Biochemist: The target is a bacterial EfeO-type cupredoxin-like domain-containing protein: MHMPKATAQPGKAVAAKTVAIKNFAFAPAAVKVPVGTTVTWTNTDEEPHTVSATSGPFRSGTLMTGATYRYTFTKPGKYRYLCTIHPFMLGTVVVTQ

The starting antibody Fv, with heavy (HC) and light (LC) chains each numbered sequentially, is: VH: QVQLVQSGAEVKKPGASVKVSCKAFGYTFTDHSIHWVRQAPGQGLEWVGWIGRGNRNPNYAQKFQGRVTMTRDTSISTAYMELSRLRSDDTAVYYCARLNNDFNALDIWGQGTMVTVSS VL: DIQMTQSPSSVSASVGDRVTIACRASESIIYLLNWYQQRPGKAPQLLIYAADNLGSGVPSRFSGSGSGTDFTLTINSLQPEDFATYYCQQTLDRSRTFGGGTKLEIK

The predicted pose of the binder on its target:
């Protein structure tokens, strides 16, 4: 299993509002959405995961296999997050005007 | 009651292998990863690795890569750590511990298993 | 690997004292730091998680603080049962490194 460094930056943000949690990673690792968008995360791993902002308002709690978490972004900005169980799993939501 | 119960003390010669067991009671074993931590006599804690709920994708500290294998048998709620090619500086108490997912912290620890490696 | 440095390595104190133990990370770990207490001859026990949250059943005389690289464990009004060794652990990267420990001894 490949586990990236905790400080590694995600790649280029893509337009998407759904993120799969798979193989100890967020896919896509970086997403770009307009303000007002609800982003949905789905855990497809056997392992539990979380979606937790490193400095920001969203924290999912523990997502078991198949569980989803939704958050609606009401302010523009760049929101970095991680799995608190596996903090090497990094993600970013870029919220545009 | 929630607890982790480990196998008994082991005395081994250099070059041998040891397999320590860790049996879980009182919680849903498959909901949590199991971490292994060792402590040499008079020394601090050293993280060895963890095994997740899927029996796959264990993660080992680099120091132990190639010498440690972590497995588990979900039918008997038991995790295992096997350390091979033992040397005298592997002498330590080996603890298993449950990761609390919400805390990201080791909230339940086994009693420890002393492994002594001597000629 | 992220290195964790604890200071002091040992401290002598009296019952009723306020004791402060420091833990420094070699790079920012945000708030991903846990504290464990290990009484002599016993397994470690969770004390503080995520820098400043008390573990289950932990007395309120314990508190944690800090973020980034510098973290502190504080024991207000030291009790005899607090005689133990205290370890911090970073949980940001996969090395999950412990500090070297701080032994708290009765003066």
């Amino acid at each position: 299993m490949h586990m990236p460094k905790a400080t590694a930056q995600p790649g280029k943000a893509v337009a998407a509002k759904t993120v799969a949690i798979k193989n100890f990673a967020f896919a896509p690792a970086a997403v770009k959405v307009p303000v007002g968008t609800t982003v949905t995360w789905t855990n497809t791993d056997e392992e539990p995961h979380t979606v937790s902002a490193t400095s920001g308002p969203f924290r999912s709690g523990t997502l078991m296999t198949g569980a989803t978490y939704r958050y609606t972004f009401t302010k523009p900005g760049k929101y970095r997050y991680l799995c608190t169980i596996h903090p090497f799993m990094l993600g970013t939501v870029v919220v545009t005007q | 009651q929630v607890q982790l119960v480990q196998s008994g003390a082991e005395v081994k010669k250099p070059g041998a292998s040891v397999k320590v067991s860790c049996k879980a009671f009182g919680y849903t074993f498959t909901d949590h990863s199991i971490h292994w931590v060792r402590q040499a006599p008079g020394q601090g804690l050293e993280w060895v690795g963890w095994i997740g709920r899927g029996n796959r994708n264990p993660n080992y500290a680099q120091k132990f890569q190639g010498r440690v294998t972590m497995t588990r048998d979900t039918s008997i709620s038991t995790a295992y750590m096997e350390l091979s090619r033992l040397r005298s500086d592997d002498t330590a108490v080996y603890y298993c511990a449950r990761l609390n997912n919400d805390f990201n912290a080791l909230d339940i620890w086994g009693q420890g298993t002393m492994v002594t490696v001597s000629s | 690997d992220i290195q964790m440095t604890q200071s002091p390595s040992s401290v002598s104190a009296s019952v009723g004292d306020r004791v402060t133990i420091a833990c420094r990370a070699s790079e920012s770990i945000i708030y991903l730091l846990n504290w464990y207490q290990q009484r002599p001859g016993k397994a470690p026990q969770l004390l503080i998680y995520a820098a400043d949250n008390l573990g289950s059943g932990v007395p309120s005389r314990f508190s944690g603080s800090g973020s980034g690289t510098d973290f502190t464990l504080t024991i207000n009004s030291l009790q005899p049962e607090d005689f133990a060794t205290y370890y911090c652990q970073q949980t940001l990267d996969r090395s999950r490194t412990f500090g070297g420990g701080t032994k708290l001894e009765i003066k």

Structural biologist: Every structure and outcome here comes from prediction rather than measurement.

Biochemist: What happens in the first trial, HC Arg56 to Ser?

Structural biologist: Computed binding is essentially unchanged. Neither side chain keeps a steady hold on the target from this CDR-H2 position, and the starting design remains the incumbent.

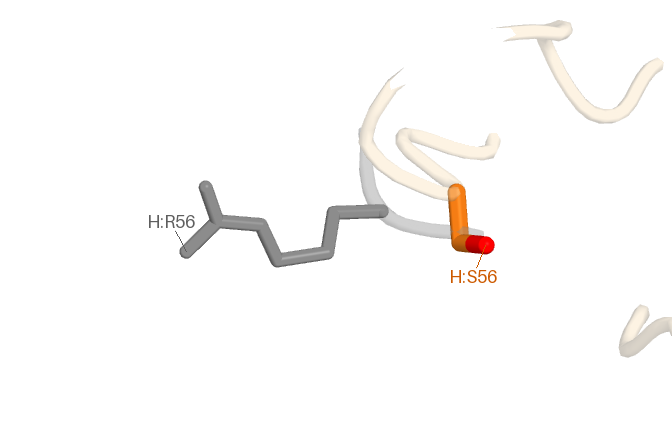
HC Arg56 to Ser, with the old side chain gray and the new one orange; target residues, blue in close-ups, are too distant to appear. Only one of the repeated predictions is pictured each time, with dashes for its possible hydrogen bonds; the text counts only contacts that most of the models share.

Biochemist: And LC Leu32 to Lys, in CDR-L1?

Structural biologist: The modelled interaction gets much weaker. Leucine rests against target Pro87, whereas with lysine the antibody cannot be placed reliably. A charged tip probably suits that nonpolar ring poorly.

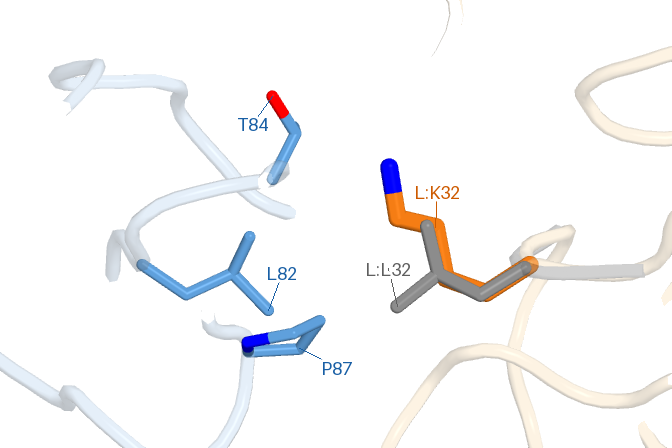
LC Leu32 to Lys, with target Leu82, Thr84 and Pro87.

Biochemist: What about HC Leu99 to Lys, in CDR-H3?

Structural biologist: Computed binding goes down. Leucine only grazes target Ile85, yet lysine leaves the complex uncertain, perhaps because its charge would lose access to water beside that hydrophobic side chain.

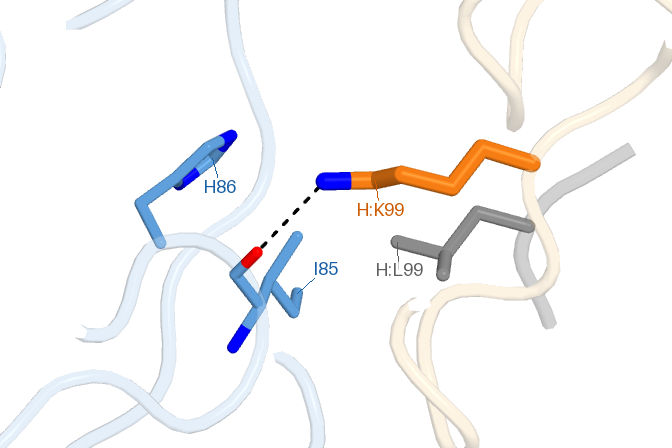
HC Leu99 to Lys, with target Ile85 and His86.

Biochemist: The next trial pairs HC Pro58 to Thr with LC Tyr31 to Asp. How does it fare?

Structural biologist: The modelled interface improves, and both substitutions enter the incumbent. The proline brushes target Met1, and the tyrosine skims target Ala53, Thr54, Arg59 and Thr84; neither replacement makes a lasting contact. Elsewhere, HC Asn57 settles against target Glu47, while HC Trp50 leaves target His86. The loops may be seating differently, but neither substitution can be credited alone.

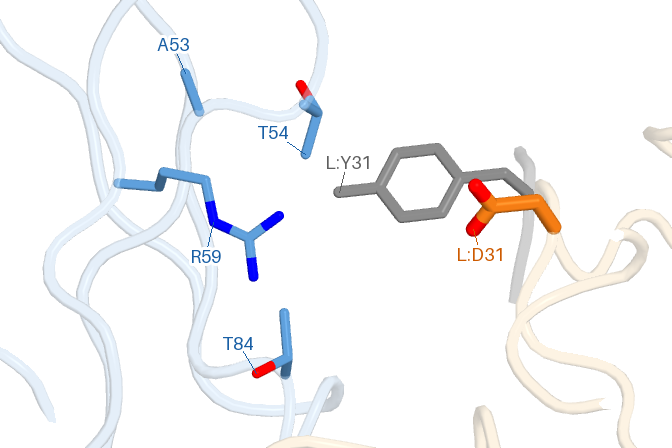
LC Tyr31 to Asp, with target Ala53, Thr54, Arg59 and Thr84.

Biochemist: What does LC Arg94 to Gly do in CDR-L3?

Structural biologist: It is expected to hurt badly. In the incumbent, arginine lies against target Phe88; with glycine, no dependable arrangement emerges. Removing the side chain presumably uncovers the aromatic ring and may loosen the loop.

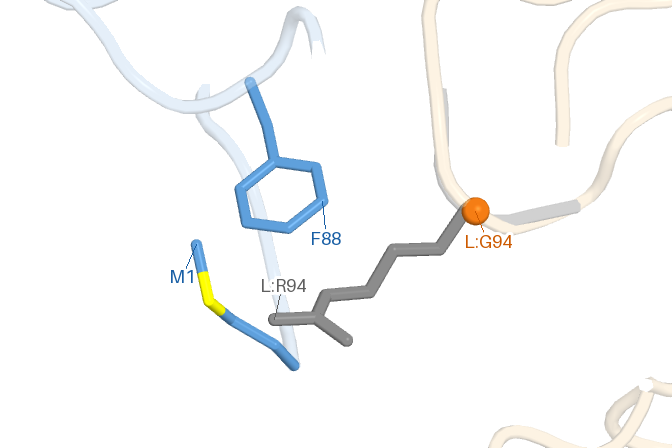
LC Arg94 to Gly, with target Met1 and Phe88.

Biochemist: And LC Arg94 to Leu together with LC Arg96 to Tyr?

Structural biologist: Computed binding drops sharply. LC Arg94 covers target Phe88 and LC Arg96 just reaches target Ile85, but the variant's placement is uncertain. Leucine may lack the reach, or tyrosine may crowd its neighbours; this trial cannot separate the two.

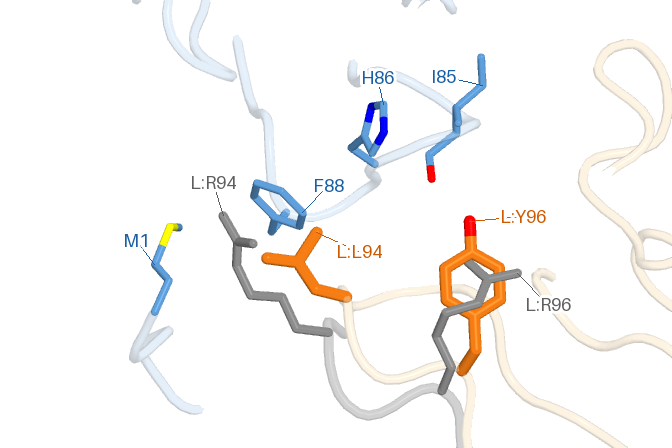
LC Arg94 to Leu and LC Arg96 to Tyr, with target Met1, Ile85, His86 and Phe88.

Biochemist: In CDR-H2, what about HC Trp50 to Val with HC Arg53 to Trp?

Structural biologist: That design is far less likely to bind, by the model. HC Trp50 meets target Phe24. HC Arg53 hydrogen-bonds to target Thr65 and the Glu46 backbone, bonds through its own backbone to target Glu47, and lies along target Glu47, Pro48 and Met64. The variant has no trustworthy binding geometry. Valine offers less surface, and a rigid indole probably cannot reproduce arginine's polar network, but either could be responsible.

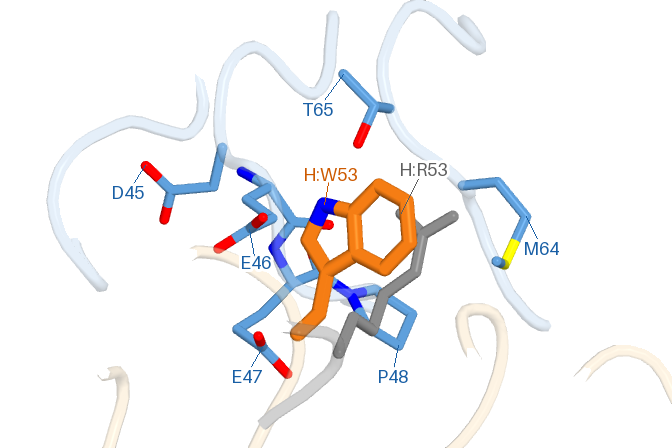
HC Arg53 to Trp, with target Glu46, Glu47, Pro48, Met64 and Thr65.

Biochemist: How does HC Asp102 to Ser compare, in CDR-H3?

Structural biologist: The modelled interface deteriorates severely. Aspartate hydrogen-bonds to target Thr62, and with serine the model cannot settle on a complex. A shorter, neutral side chain may be unable to replace the carboxylate.

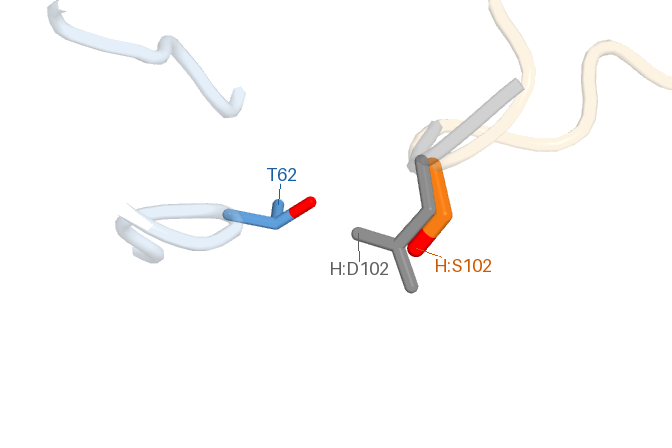
HC Asp102 to Ser, with target Thr62.

Biochemist: What about HC Arg53 to His?

Structural biologist: The modelled interaction gets weaker. Histidine keeps the hydrogen bonds with target Glu46 and Glu47 and sits against both, but loses target Pro48, Met64 and Thr65. Arginine's length and flexibility seem to let it span both patches.

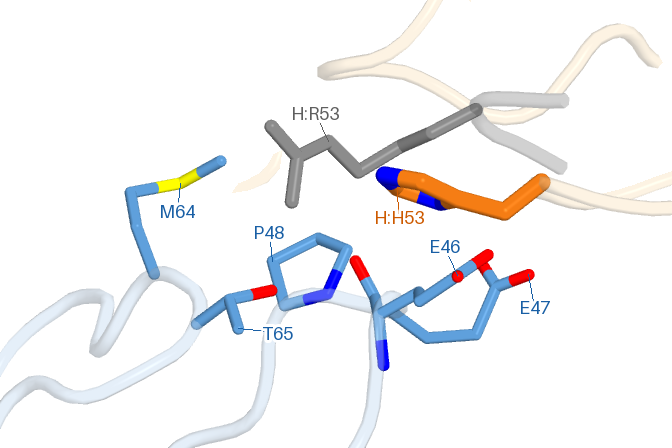
HC Arg53 to His, with target Glu46, Glu47, Pro48, Met64 and Thr65.

Biochemist: And HC Arg56 to Tyr?

Structural biologist: Computed binding falls steeply. Arginine lightly touches target Glu46 in this incumbent, and tyrosine leaves the docking unresolved. Since serine is tolerated in the starting design, the bulky ring is a likelier cause than the lost charge alone.

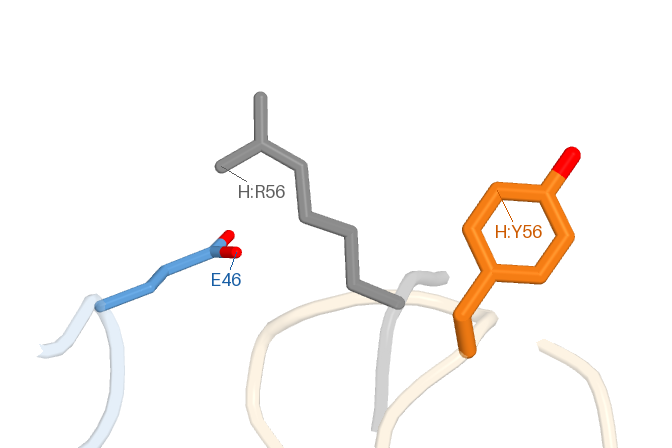
HC Arg56 to Tyr, with target Glu46.

Biochemist: What comes of HC Asn104 to Gly, in CDR-H3?

Structural biologist: Computed binding goes up substantially, making this the new incumbent. Asparagine presses against target Thr84 and hydrogen-bonds to its backbone, whereas glycine scarcely reaches it. In exchange, HC Leu99 packs against target Ile85, HC Trp50 returns to target His86, and the HC Gly54 backbone bonds to target Glu47. There are other losses: HC Asp31 leaves target Met64, HC Asn101 leaves target Pro48, and HC Arg53 gives up its bond to the target Glu46 backbone. Removing the side chain plausibly lets the loops fit more closely around target Ile85 and His86, outweighing those losses.

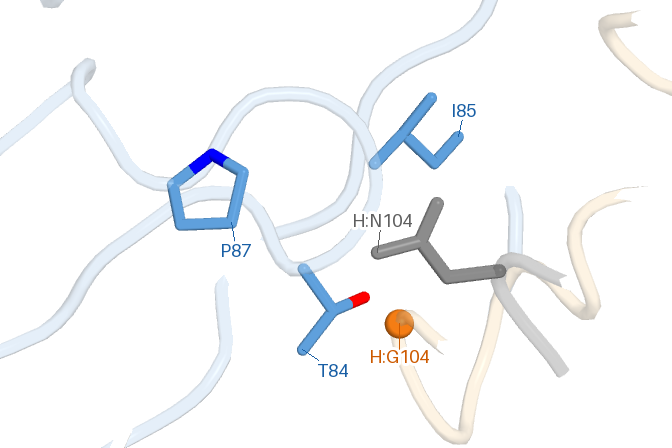
HC Asn104 to Gly, with target Thr84, Ile85 and Pro87.

Biochemist: And LC Glu27 to Asp, in CDR-L1?

Structural biologist: The modelled interaction stays about level, so the incumbent keeps glutamate. The substitution preserves the charge, and neither residue engages the target consistently.

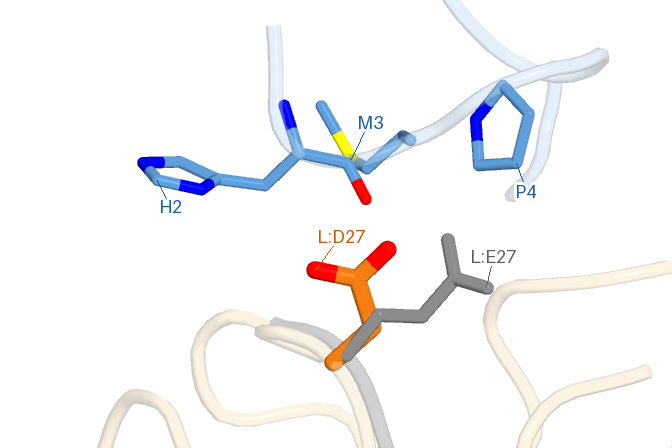
LC Glu27 to Asp, with target His2, Met3 and Pro4.

Biochemist: What does HC Gly52 to Asp do in CDR-H2?

Structural biologist: It is expected to hurt. A faint contact with target Glu47 gives way to one with target Pro48. The backbones of HC Arg53 and HC Gly54 lose their hydrogen bonds to target Glu47, and HC Arg56 loses its salt bridge with target Glu46. Added bulk and negative charge probably push the loop off this acidic pair.

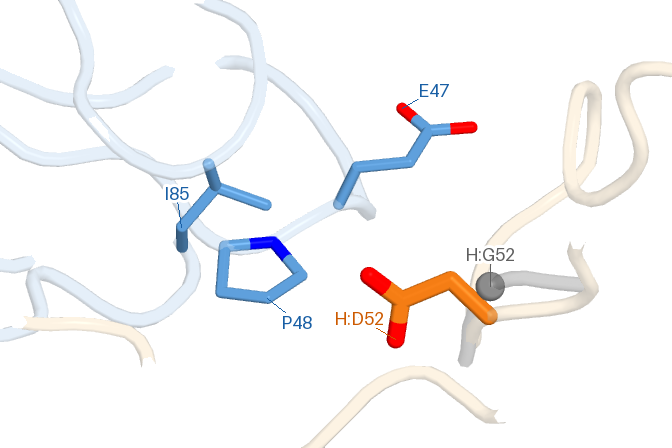
HC Gly52 to Asp, with target Glu47, Pro48 and Ile85.

Biochemist: How about LC Thr91 to Tyr, in CDR-L3?

Structural biologist: The modelled interface deteriorates greatly. Tyrosine leans on target Pro87, which threonine only brushes, but the antibody shifts. HC Trp50 moves from target His86 to Glu47, and HC Gly54 and HC Asn57 lose their hydrogen bonds to that glutamate. HC Asp31 regains target Met64 and HC Arg53 the target Glu46 backbone, apparently without compensating. The larger ring seems to gain local contact at the expense of overall fit.

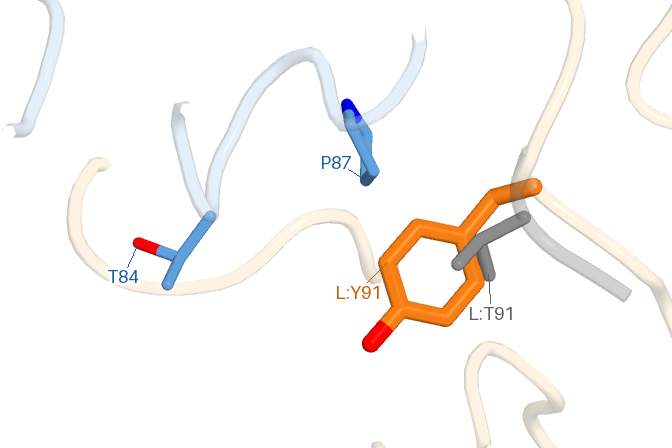
LC Thr91 to Tyr, with target Thr84 and Pro87.

Biochemist: And LC Arg96 to Lys?

Structural biologist: The variant is less likely to bind, by the model. Arginine grazes target Ile85 and Pro87; lysine reaches only the proline, and the HC Gly54 backbone bond to target Glu47 disappears. With the charge preserved, arginine's length or flat guanidinium group may be what matters.

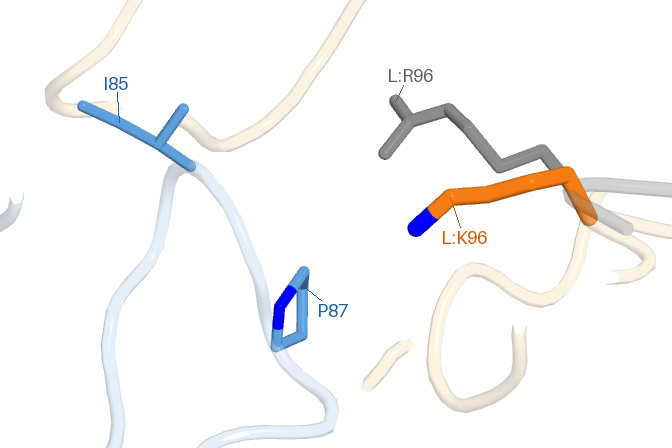
LC Arg96 to Lys, with target Ile85 and Pro87.

Biochemist: What happens with HC Leu99 to Asp plus LC Leu32 to Thr?

Structural biologist: The modelled interaction gets far weaker. HC Leu99 nestles against target Ile85, and LC Leu32 against target Leu82 and Pro87; the variant cannot be positioned with confidence. The individual effects are unknown, but as in the lysine trials, polar replacements appear ill-suited to this hydrophobic patch.

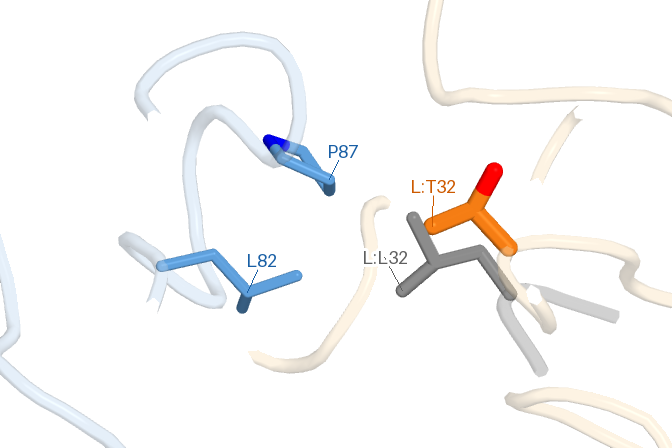
LC Leu32 to Thr, with target Leu82 and Pro87.

Biochemist: And LC Ser95 to Met, in CDR-L3?

Structural biologist: Computed binding goes down a long way. Neither residue has a stable target contact, and HC Arg53 regains its bond to the target Glu46 backbone. The contacts do not explain this result.

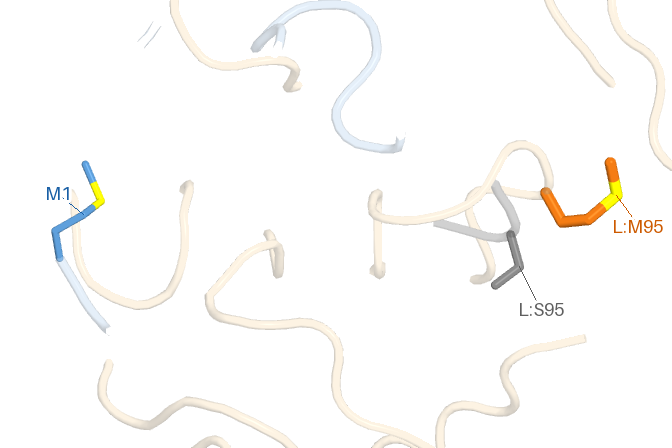
LC Ser95 to Met, with target Met1.

Biochemist: Which design ranks highest overall?

Structural biologist: The incumbent carrying HC Pro58 to Thr, HC Asn104 to Gly and LC Tyr31 to Asp. Its modelled interaction is much stronger than the starting design's, although confidence in the predicted interface is only moderate. Its sequence is: VH: QVQLVQSGAEVKKPGASVKVSCKAFGYTFTDHSIHWVRQAPGQGLEWVGWIGRGNRNTNYAQKFQGRVTMTRDTSISTAYMELSRLRSDDTAVYYCARLNNDFGALDIWGQGTMVTVSS VL: DIQMTQSPSSVSASVGDRVTIACRASESIIDLLNWYQQRPGKAPQLLIYAADNLGSGVPSRFSGSGSGTDFTLTINSLQPEDFATYYCQQTLDRSRTFGGGTKLEIK

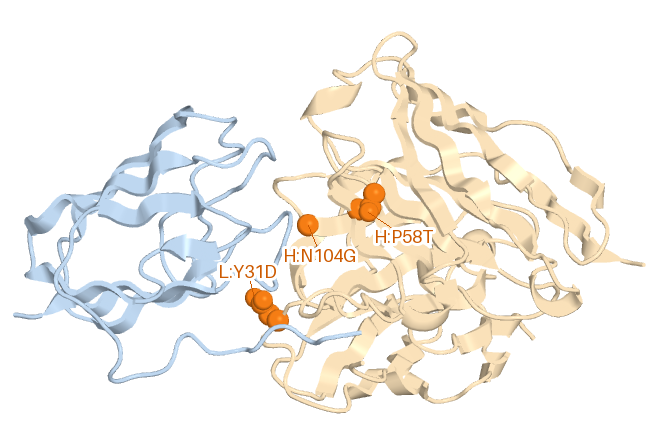
The final complex, with the target pale blue, the binder pale orange and the side chains that differ from the start as orange spheres.

Biochemist: So what does this target want from a binder?

Structural biologist: The predictions favor nonpolar cover for the target stretch from Leu82 to Phe88. That means HC Leu99 on target Ile85, LC Leu32 on target Leu82 and Pro87, and the long side chain of LC Arg94 on target Phe88, with arginine preferred at LC position 96. HC Trp50 adds an aromatic face against target His86, though no trial isolates it.

At target Glu46 and Glu47, they favor positive charge and hydrogen bonding. HC Arg56 supplies a salt bridge, while HC Asn57 and the backbones of HC Arg53 and HC Gly54 hold target Glu47, and the HC Arg53 side chain extends to target Pro48 and Met64. In CDR-H3, polar HC Asn101 bonds to target Thr62 and Thr84, and HC Asp102, preferred over serine, bonds through its backbone to target Arg59.

They also favor leaving room, with glycine at HC positions 52 and 104. They disfavor charges in place of the two leucines, an acid beside the target's glutamates, and bulky replacements such as tyrosine at HC position 56 or LC position 91, or methionine at LC position 95.